Student: The target is an acyl-CoA-binding protein from Mycenaceae fungi, and the site is a largely helical surface. The binder is a nanobody, with numbering sequential along each chain.

Target: MAKEKFEAATEIAKNLPRHASLKRSGDDALYLYGYYMQATAGDNNTPRPGASLKAKWDAWNSAKGTPKEKACTMYVERVVKILTAAGDPESKRYLAQIEAAK

Starting binder: EVQLLESGGGLVQPGGSLRLSCAASGRTSSILETGWFRQAPGKGREFVATILYLFDLTYYGDSVKGRFTISRDNSKNTAYLQMNSLRAEDTAVYYCAAAVTVSLPSLDPKVYTYWGQGTQVTVSS

Predicted complex (target, then binder):
């Protein structure tokens, strides 16, 4: 249920990188990465890396303590928020795909 | 069984630009991240840039940040490296690499399952 919607939202995220009507930000990308890792790998127990990967590590670390099922929900809700804000017909189709996932 | 083929390398003057392409074939739907590495003569392989296929999260090596841009076109199964303001120290063989897992926050080459053969970039006056 939460897992199926998570998988659908992840596939949608892969298919949207050049979608002109989506306003994507670095914060959205980092939020999604962090909760993706929390959902699939759990708590971040790795050493903090240097400069270029710091933001990626911090995003995952900020999700620490979130149960995996809840992390799936956090990820899905953010994808839904992004798609809802876009509001175009393609985004509405993606929202329906997420809602229909079982 | 993903194959990667780089193209777009060549000779360019300092300050010039090149765009590298990394065309993927085979089971391309399994790719979650594409990266670029480079190796100058007598040097180790250096991380250049990576793009994660979850809302195109990107990272750059410090030496190229602000000058290089990684992007992709999923419909063409191709990743790109736009290289601007090229310098002599950018001279290297550039390799693309693909991962089928979401990368840990590390630049470990072991994350990348598939590698291209490389394309030469030479920056010389």

Tutor: Bear in mind that every structure and binding effect here is computed rather than measured.

Student: In which direction does the binder mutation L32I push binding?

Tutor: Upward, by prediction, so it is kept. Both side chains rest against target K14 from CDR1. Isoleucine's branching may fit better, but the contacts don't show why.

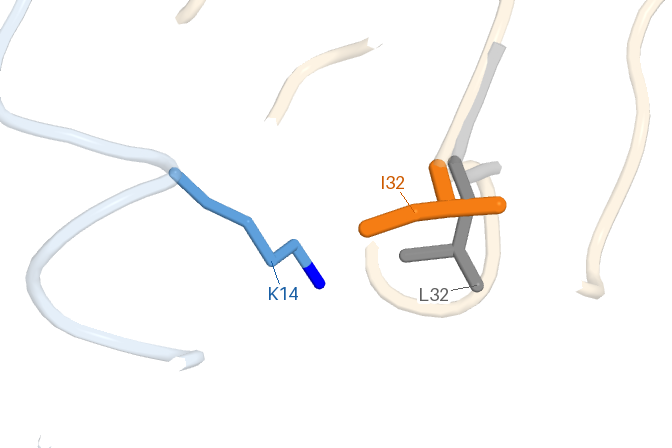
L32I beside target K14, with the old side chain gray, the new one orange and the target blue. Each close-up shows one of several predicted models, with close polar atoms joined by dashes; the text follows the consensus of the predictions, so the two can differ.

Student: Does adding P105T make a weaker or stronger partner?

Tutor: Stronger, the prediction says, and it carries forward. The CDR3 proline lies against target K56, W57 and W60, whereas threonine only grazes target L53. Some contacts go, including binder E33's salt bridge to K56, but the backbones of binder S103 and L104 now hydrogen-bond to that lysine. Removing proline's ring may let the loop resettle.

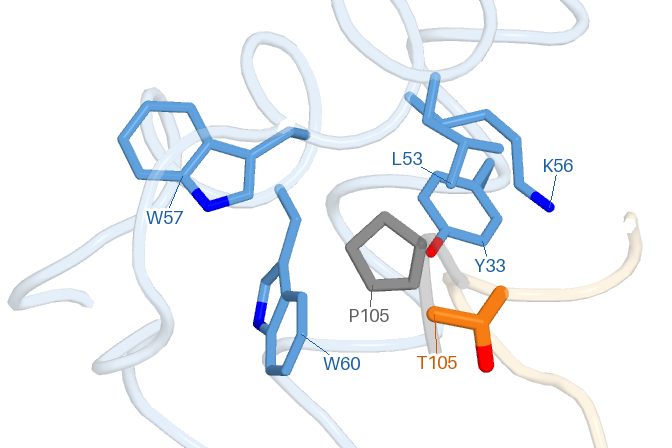
P105T with target Y33, L53, K56, W57 and W60.

Student: Would Y59I hurt the binder's grip?

Tutor: No, it is expected to improve it, and it joins the running best. This CDR2 position loses a hydrogen bond to target K56's backbone but still meets target S52 and K56, while binder L107 gains contact with S52. A compact hydrophobe may let the surfaces settle together.

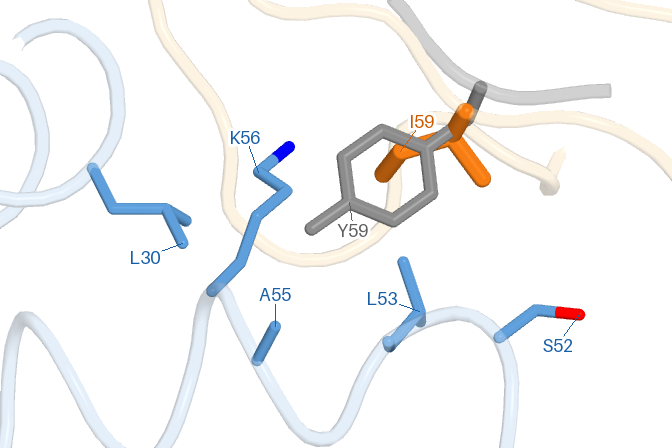
Y59I with target S52, L53 and K56.

Student: Is F55W deleterious to binding?

Tutor: No, it is predicted to be neutral, so phenylalanine stays. In CDR2, F55 nestles among target A13, L16, A29, L32 and I82. Tryptophan keeps these and adds target P17 and L22, so extra contact need not bring a benefit.

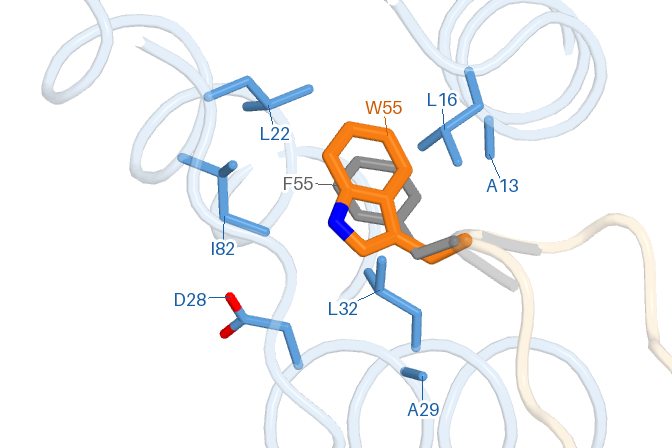
F55W among target A13, L16, L22, A29, L32 and I82.

Student: How does binding shift, if at all, with Y53F?

Tutor: Predicted binding barely shifts, and tyrosine remains. Either CDR2 residue leans on target K14 and shares a backbone hydrogen bond with it. Neither interaction needs the hydroxyl.

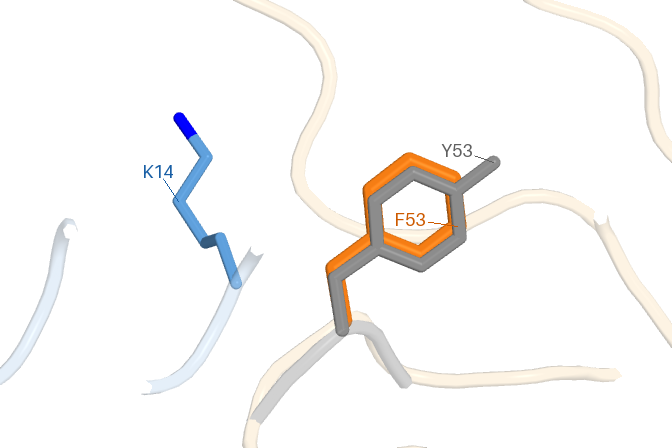
Y53F beside target K14.

Student: Does the F55Y variant bind more tightly than the running best?

Tutor: No, modelled binding is essentially unchanged, so it is not adopted. Tyrosine keeps most of the hydrophobic contacts, reaches target R24 and D28, and forms a backbone hydrogen bond with target A13. Binder Y53 leaves target K14, so gains and losses may cancel.

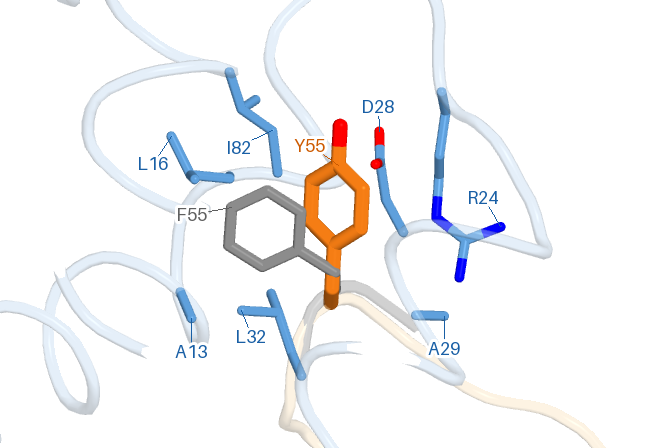
F55Y with target A13, L16, R24 and D28.

Student: Which way does I32M push binding?

Tutor: Nowhere much, by prediction, so isoleucine stays. Methionine covers target K14 too. Binder Y53's backbone bond to K14 disappears without evident cost, suggesting that this bond is dispensable.

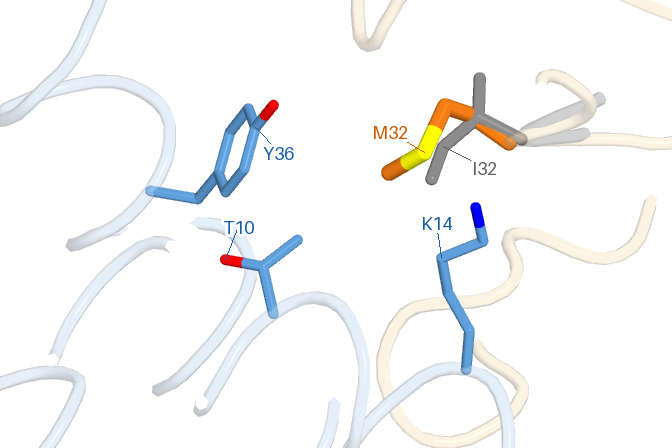
I32M with target T10, K14 and Y36.

Student: Is the L54P variant a weaker or stronger partner?

Tutor: Far weaker in the prediction, and it is dropped. This CDR2 leucine sits against target Y36. With proline, the binder cannot be placed reliably, so its contacts are unknown. Proline restricts the backbone and may distort the loop.

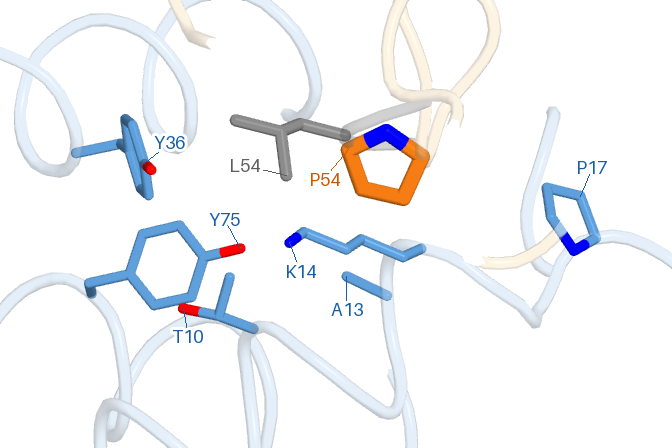
L54P with target T10, K14, Y36 and Y75.

Student: Would L57I hurt the grip?

Tutor: Yes, it is expected to weaken it greatly, so leucine stays. From CDR2, leucine touches target A29, L30, Y33 and K56. Isoleucine misses L30, and binder I59 and L107 both lose target S52. Branching nearer the backbone may disturb a close fit.

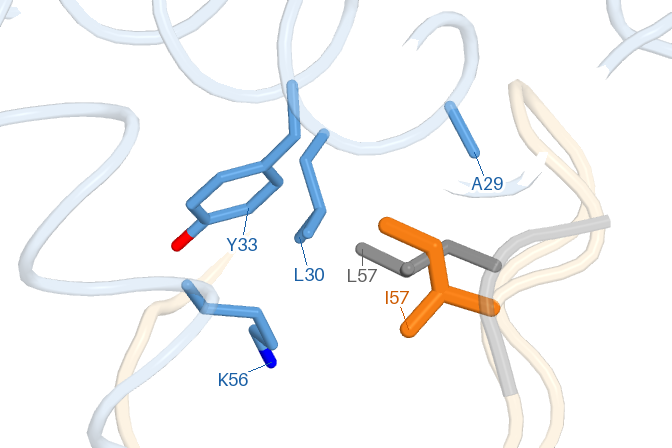
L57I with target A29, L30, Y33 and K56.

Student: Is L54S deleterious?

Tutor: Yes, predicted binding falls, and it is set aside. Serine trades contact with target Y36 for a hydrogen bond to target Y75, while binder L52 loses target Y33. The polar bond apparently cannot replace the hydrophobic packing.

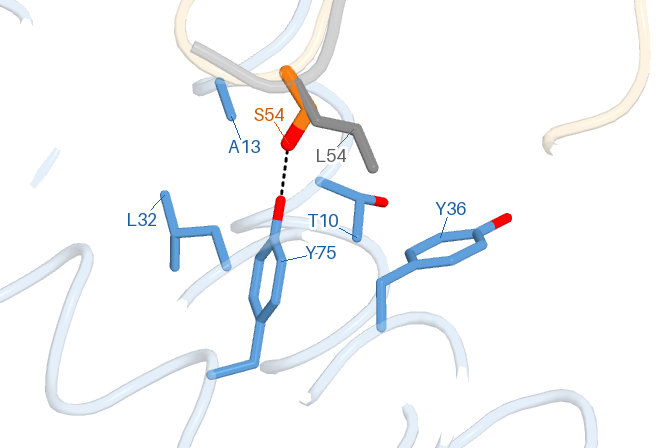
L54S with target Y36 and Y75.

Student: Can you tell me whether binding shifts with I31L?

Tutor: It holds about level in the prediction, leaving the running best unchanged. Either CDR1 side chain merely brushes target K14, so its shape probably matters little.

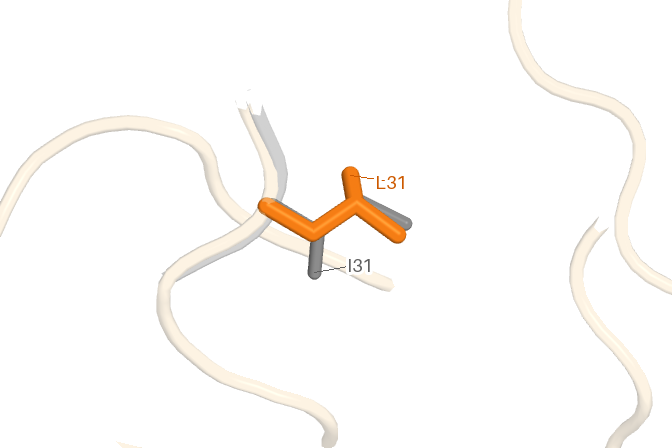
L31 replacing binder I31 (I31L), with no target residue close enough to draw.

Student: Does the L54F variant bind more tightly than the running best?

Tutor: No, computed binding is much weaker, so leucine remains. The ring keeps target Y36 and adds target T10 and K14, but binder I59 loses target S52 and binder Y53 loses its backbone bond. The bulk may nudge CDR2 out of place.

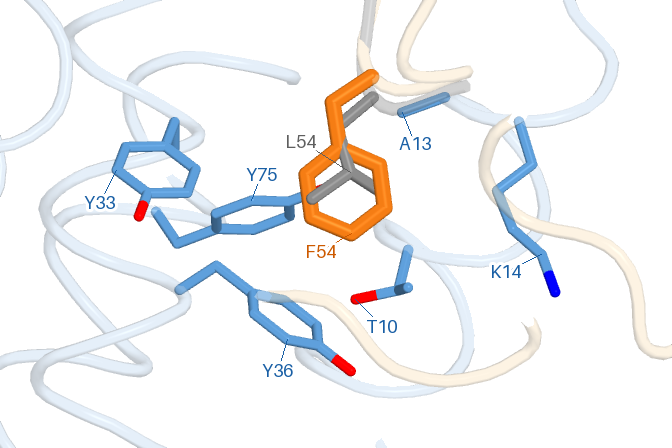
L54F with target T10, K14 and Y36.

Student: In which direction does S106F push binding?

Tutor: Downward, by prediction, so it is discarded. This CDR3 serine hydrogen-bonds to target K56, whereas phenylalanine lies against target L53 and K56. Binder E33 regains its salt bridge to K56, but binder D56 loses its own to target R24, and binder Y53 leaves target K14. A small polar group seems better suited here.

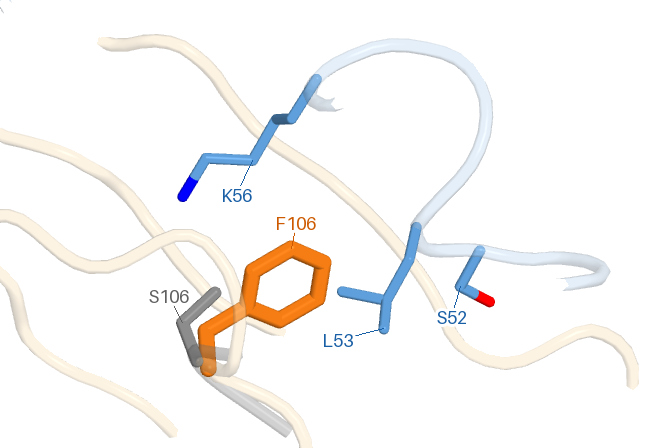
S106F with target S52, L53 and K56.

Student: Does S29T make a weaker or stronger partner?

Tutor: Apparently neither, as modelled, and serine stays. This CDR1 position bonds to target K14 through its backbone, which threonine also offers. Binder D56's salt bridge to target R24 is lost in this round with no clear penalty.

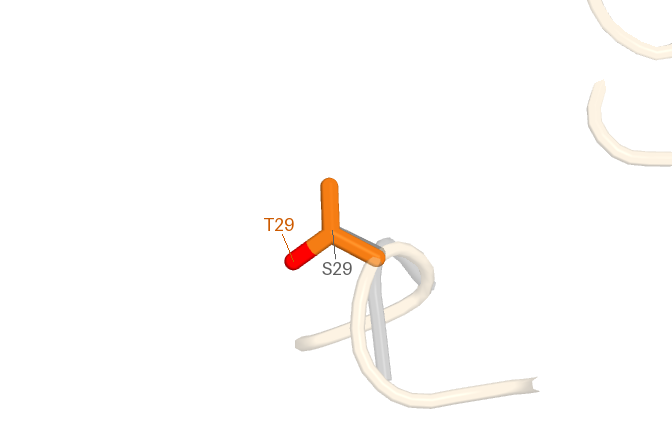
S29T, with no target residue near enough to draw.

Student: Would I32S hurt the grip?

Tutor: Yes, the predicted loss is large, so isoleucine remains. Serine makes no lasting target contact, binder Y53 also leaves target K14, and binder F55 loses target L16. Leucine, isoleucine and methionine all reach K14, suggesting that its hydrocarbon stem needs a nonpolar partner.

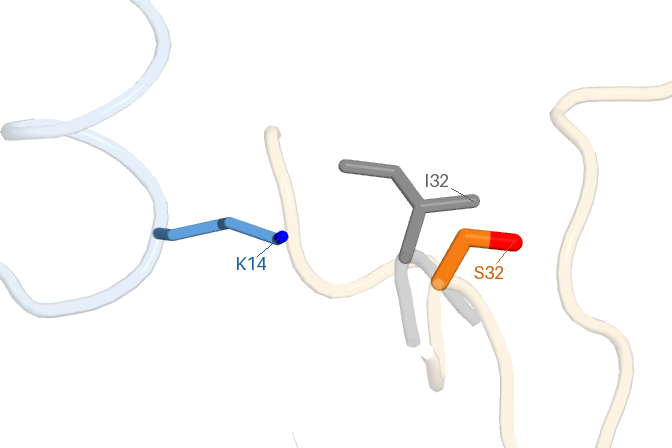
I32S beside target K14.

Student: Is L54Y deleterious?

Tutor: Yes, severely in the prediction, and it is dropped. Tyrosine leaves target Y36 for target T10 and K14, while binder I32 and Y53 lose K14. Taken with proline, serine and phenylalanine, this suggests a space suited to a flexible, medium-sized hydrophobe.

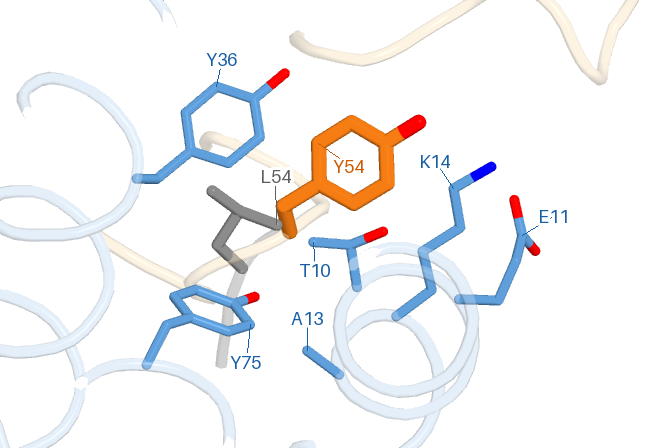
L54Y with target T10, K14 and Y36.

Student: How does binding shift, if at all, with L52G?

Tutor: Predicted binding shifts sharply downward, so leucine is retained. This CDR2 side chain rests on target Y33, while glycine has no stable contact. Removing it probably leaves a gap and loosens the loop.

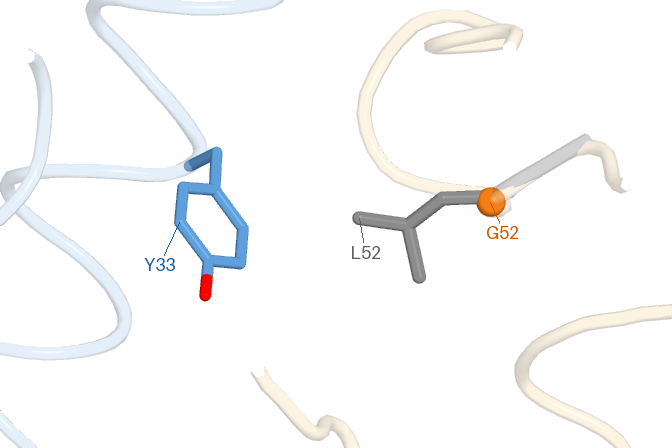
L52G beside target Y33.

Student: Does the V102R variant bind more tightly than the running best?

Tutor: No, modelled binding is far weaker, and valine stays. In CDR3, valine meets target Y33, Y36 and M37. Arginine gains hydrogen bonds to target Y36 and T40 but gives up Y33, and binder L57 loses target Y33 and K56. Accommodating a long, charged side chain may displace the binder.

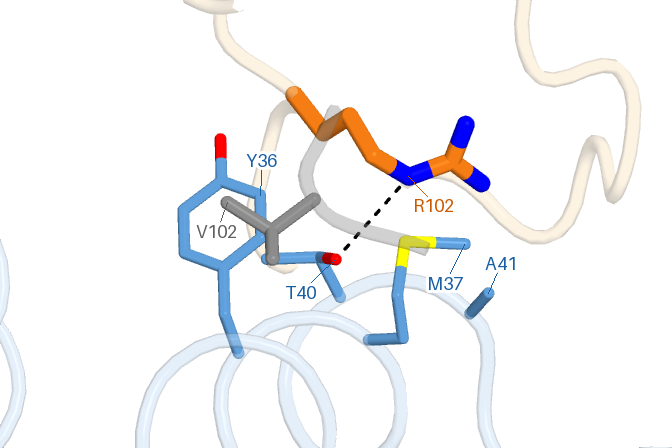
V102R with target Y36, M37 and T40, the old binder laid onto the new pose.

Student: Which way does D56I push binding?

Tutor: Far downward, by prediction, so it is not kept. In CDR2, aspartate forms a salt bridge with target R24. Isoleucine touches target L16, R24 and L32 and bonds to R24 through its backbone, but binder L52 loses target Y33 and binder F55 loses target L16. Since S29T sheds the bridge harmlessly, the disturbed packing may matter more than the charge.

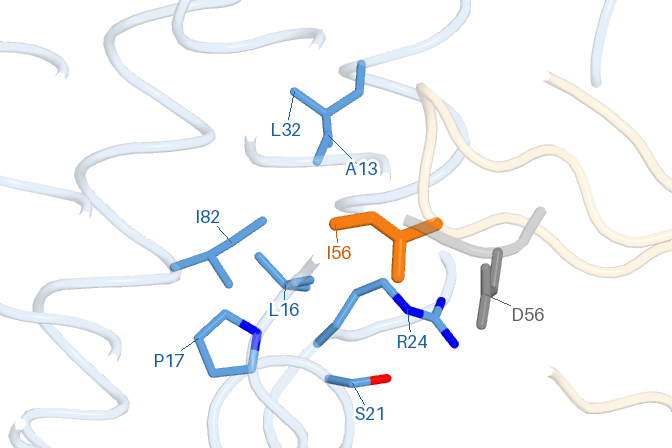
D56I with target L16, R24 and L32.

Student: Which design comes out best overall?

Tutor: The one carrying L32I, P105T and Y59I. It is predicted to bind far better than the start, with a confidently modelled interface.

Final binder: EVQLLESGGGLVQPGGSLRLSCAASGRTSSIIETGWFRQAPGKGREFVATILYLFDLTIYGDSVKGRFTISRDNSKNTAYLQMNSLRAEDTAVYYCAAAVTVSLTSLDPKVYTYWGQGTQVTVSS

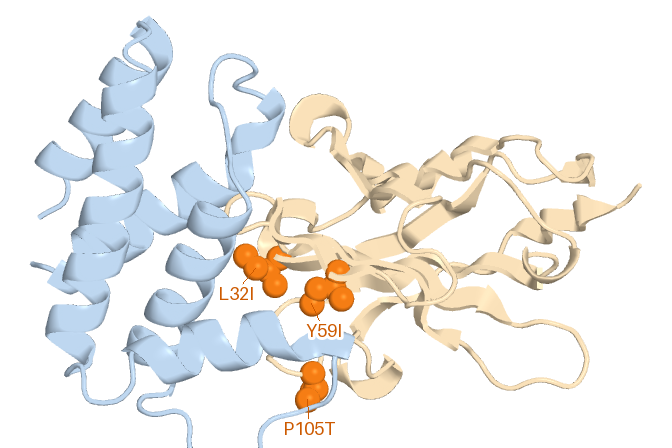
The final complex, with the target pale blue, the binder pale orange and the side chains changed by L32I, P105T and Y59I as orange spheres.

Student: What does this target want from a binder?

Tutor: The predictions favor a closely fitted hydrophobic core. Binder L52, L54, L57 and V102 cover the helix bearing target Y33 and Y36, while binder position 55 fills a nonpolar pocket with phenylalanine, tryptophan or tyrosine about equally well.

Around that core, they favor binder I32 against target K14, binder I59 against target S52 and K56, and binder D56 near target R24. In CDR3, they prefer threonine to proline at 105, with the backbones of binder S103 and L104, along with the small, polar S106, hydrogen-bonding to target K56.

Conservative changes at binder 29, 31 and 53 look tolerated. The predictions argue against stripping down binder 32 or 52, putting proline, serine or an aromatic ring at 54, moving the branch at 57, placing arginine at 102, or making 56 or 106 hydrophobic. Added contacts seldom seem to repay disturbing the existing fit.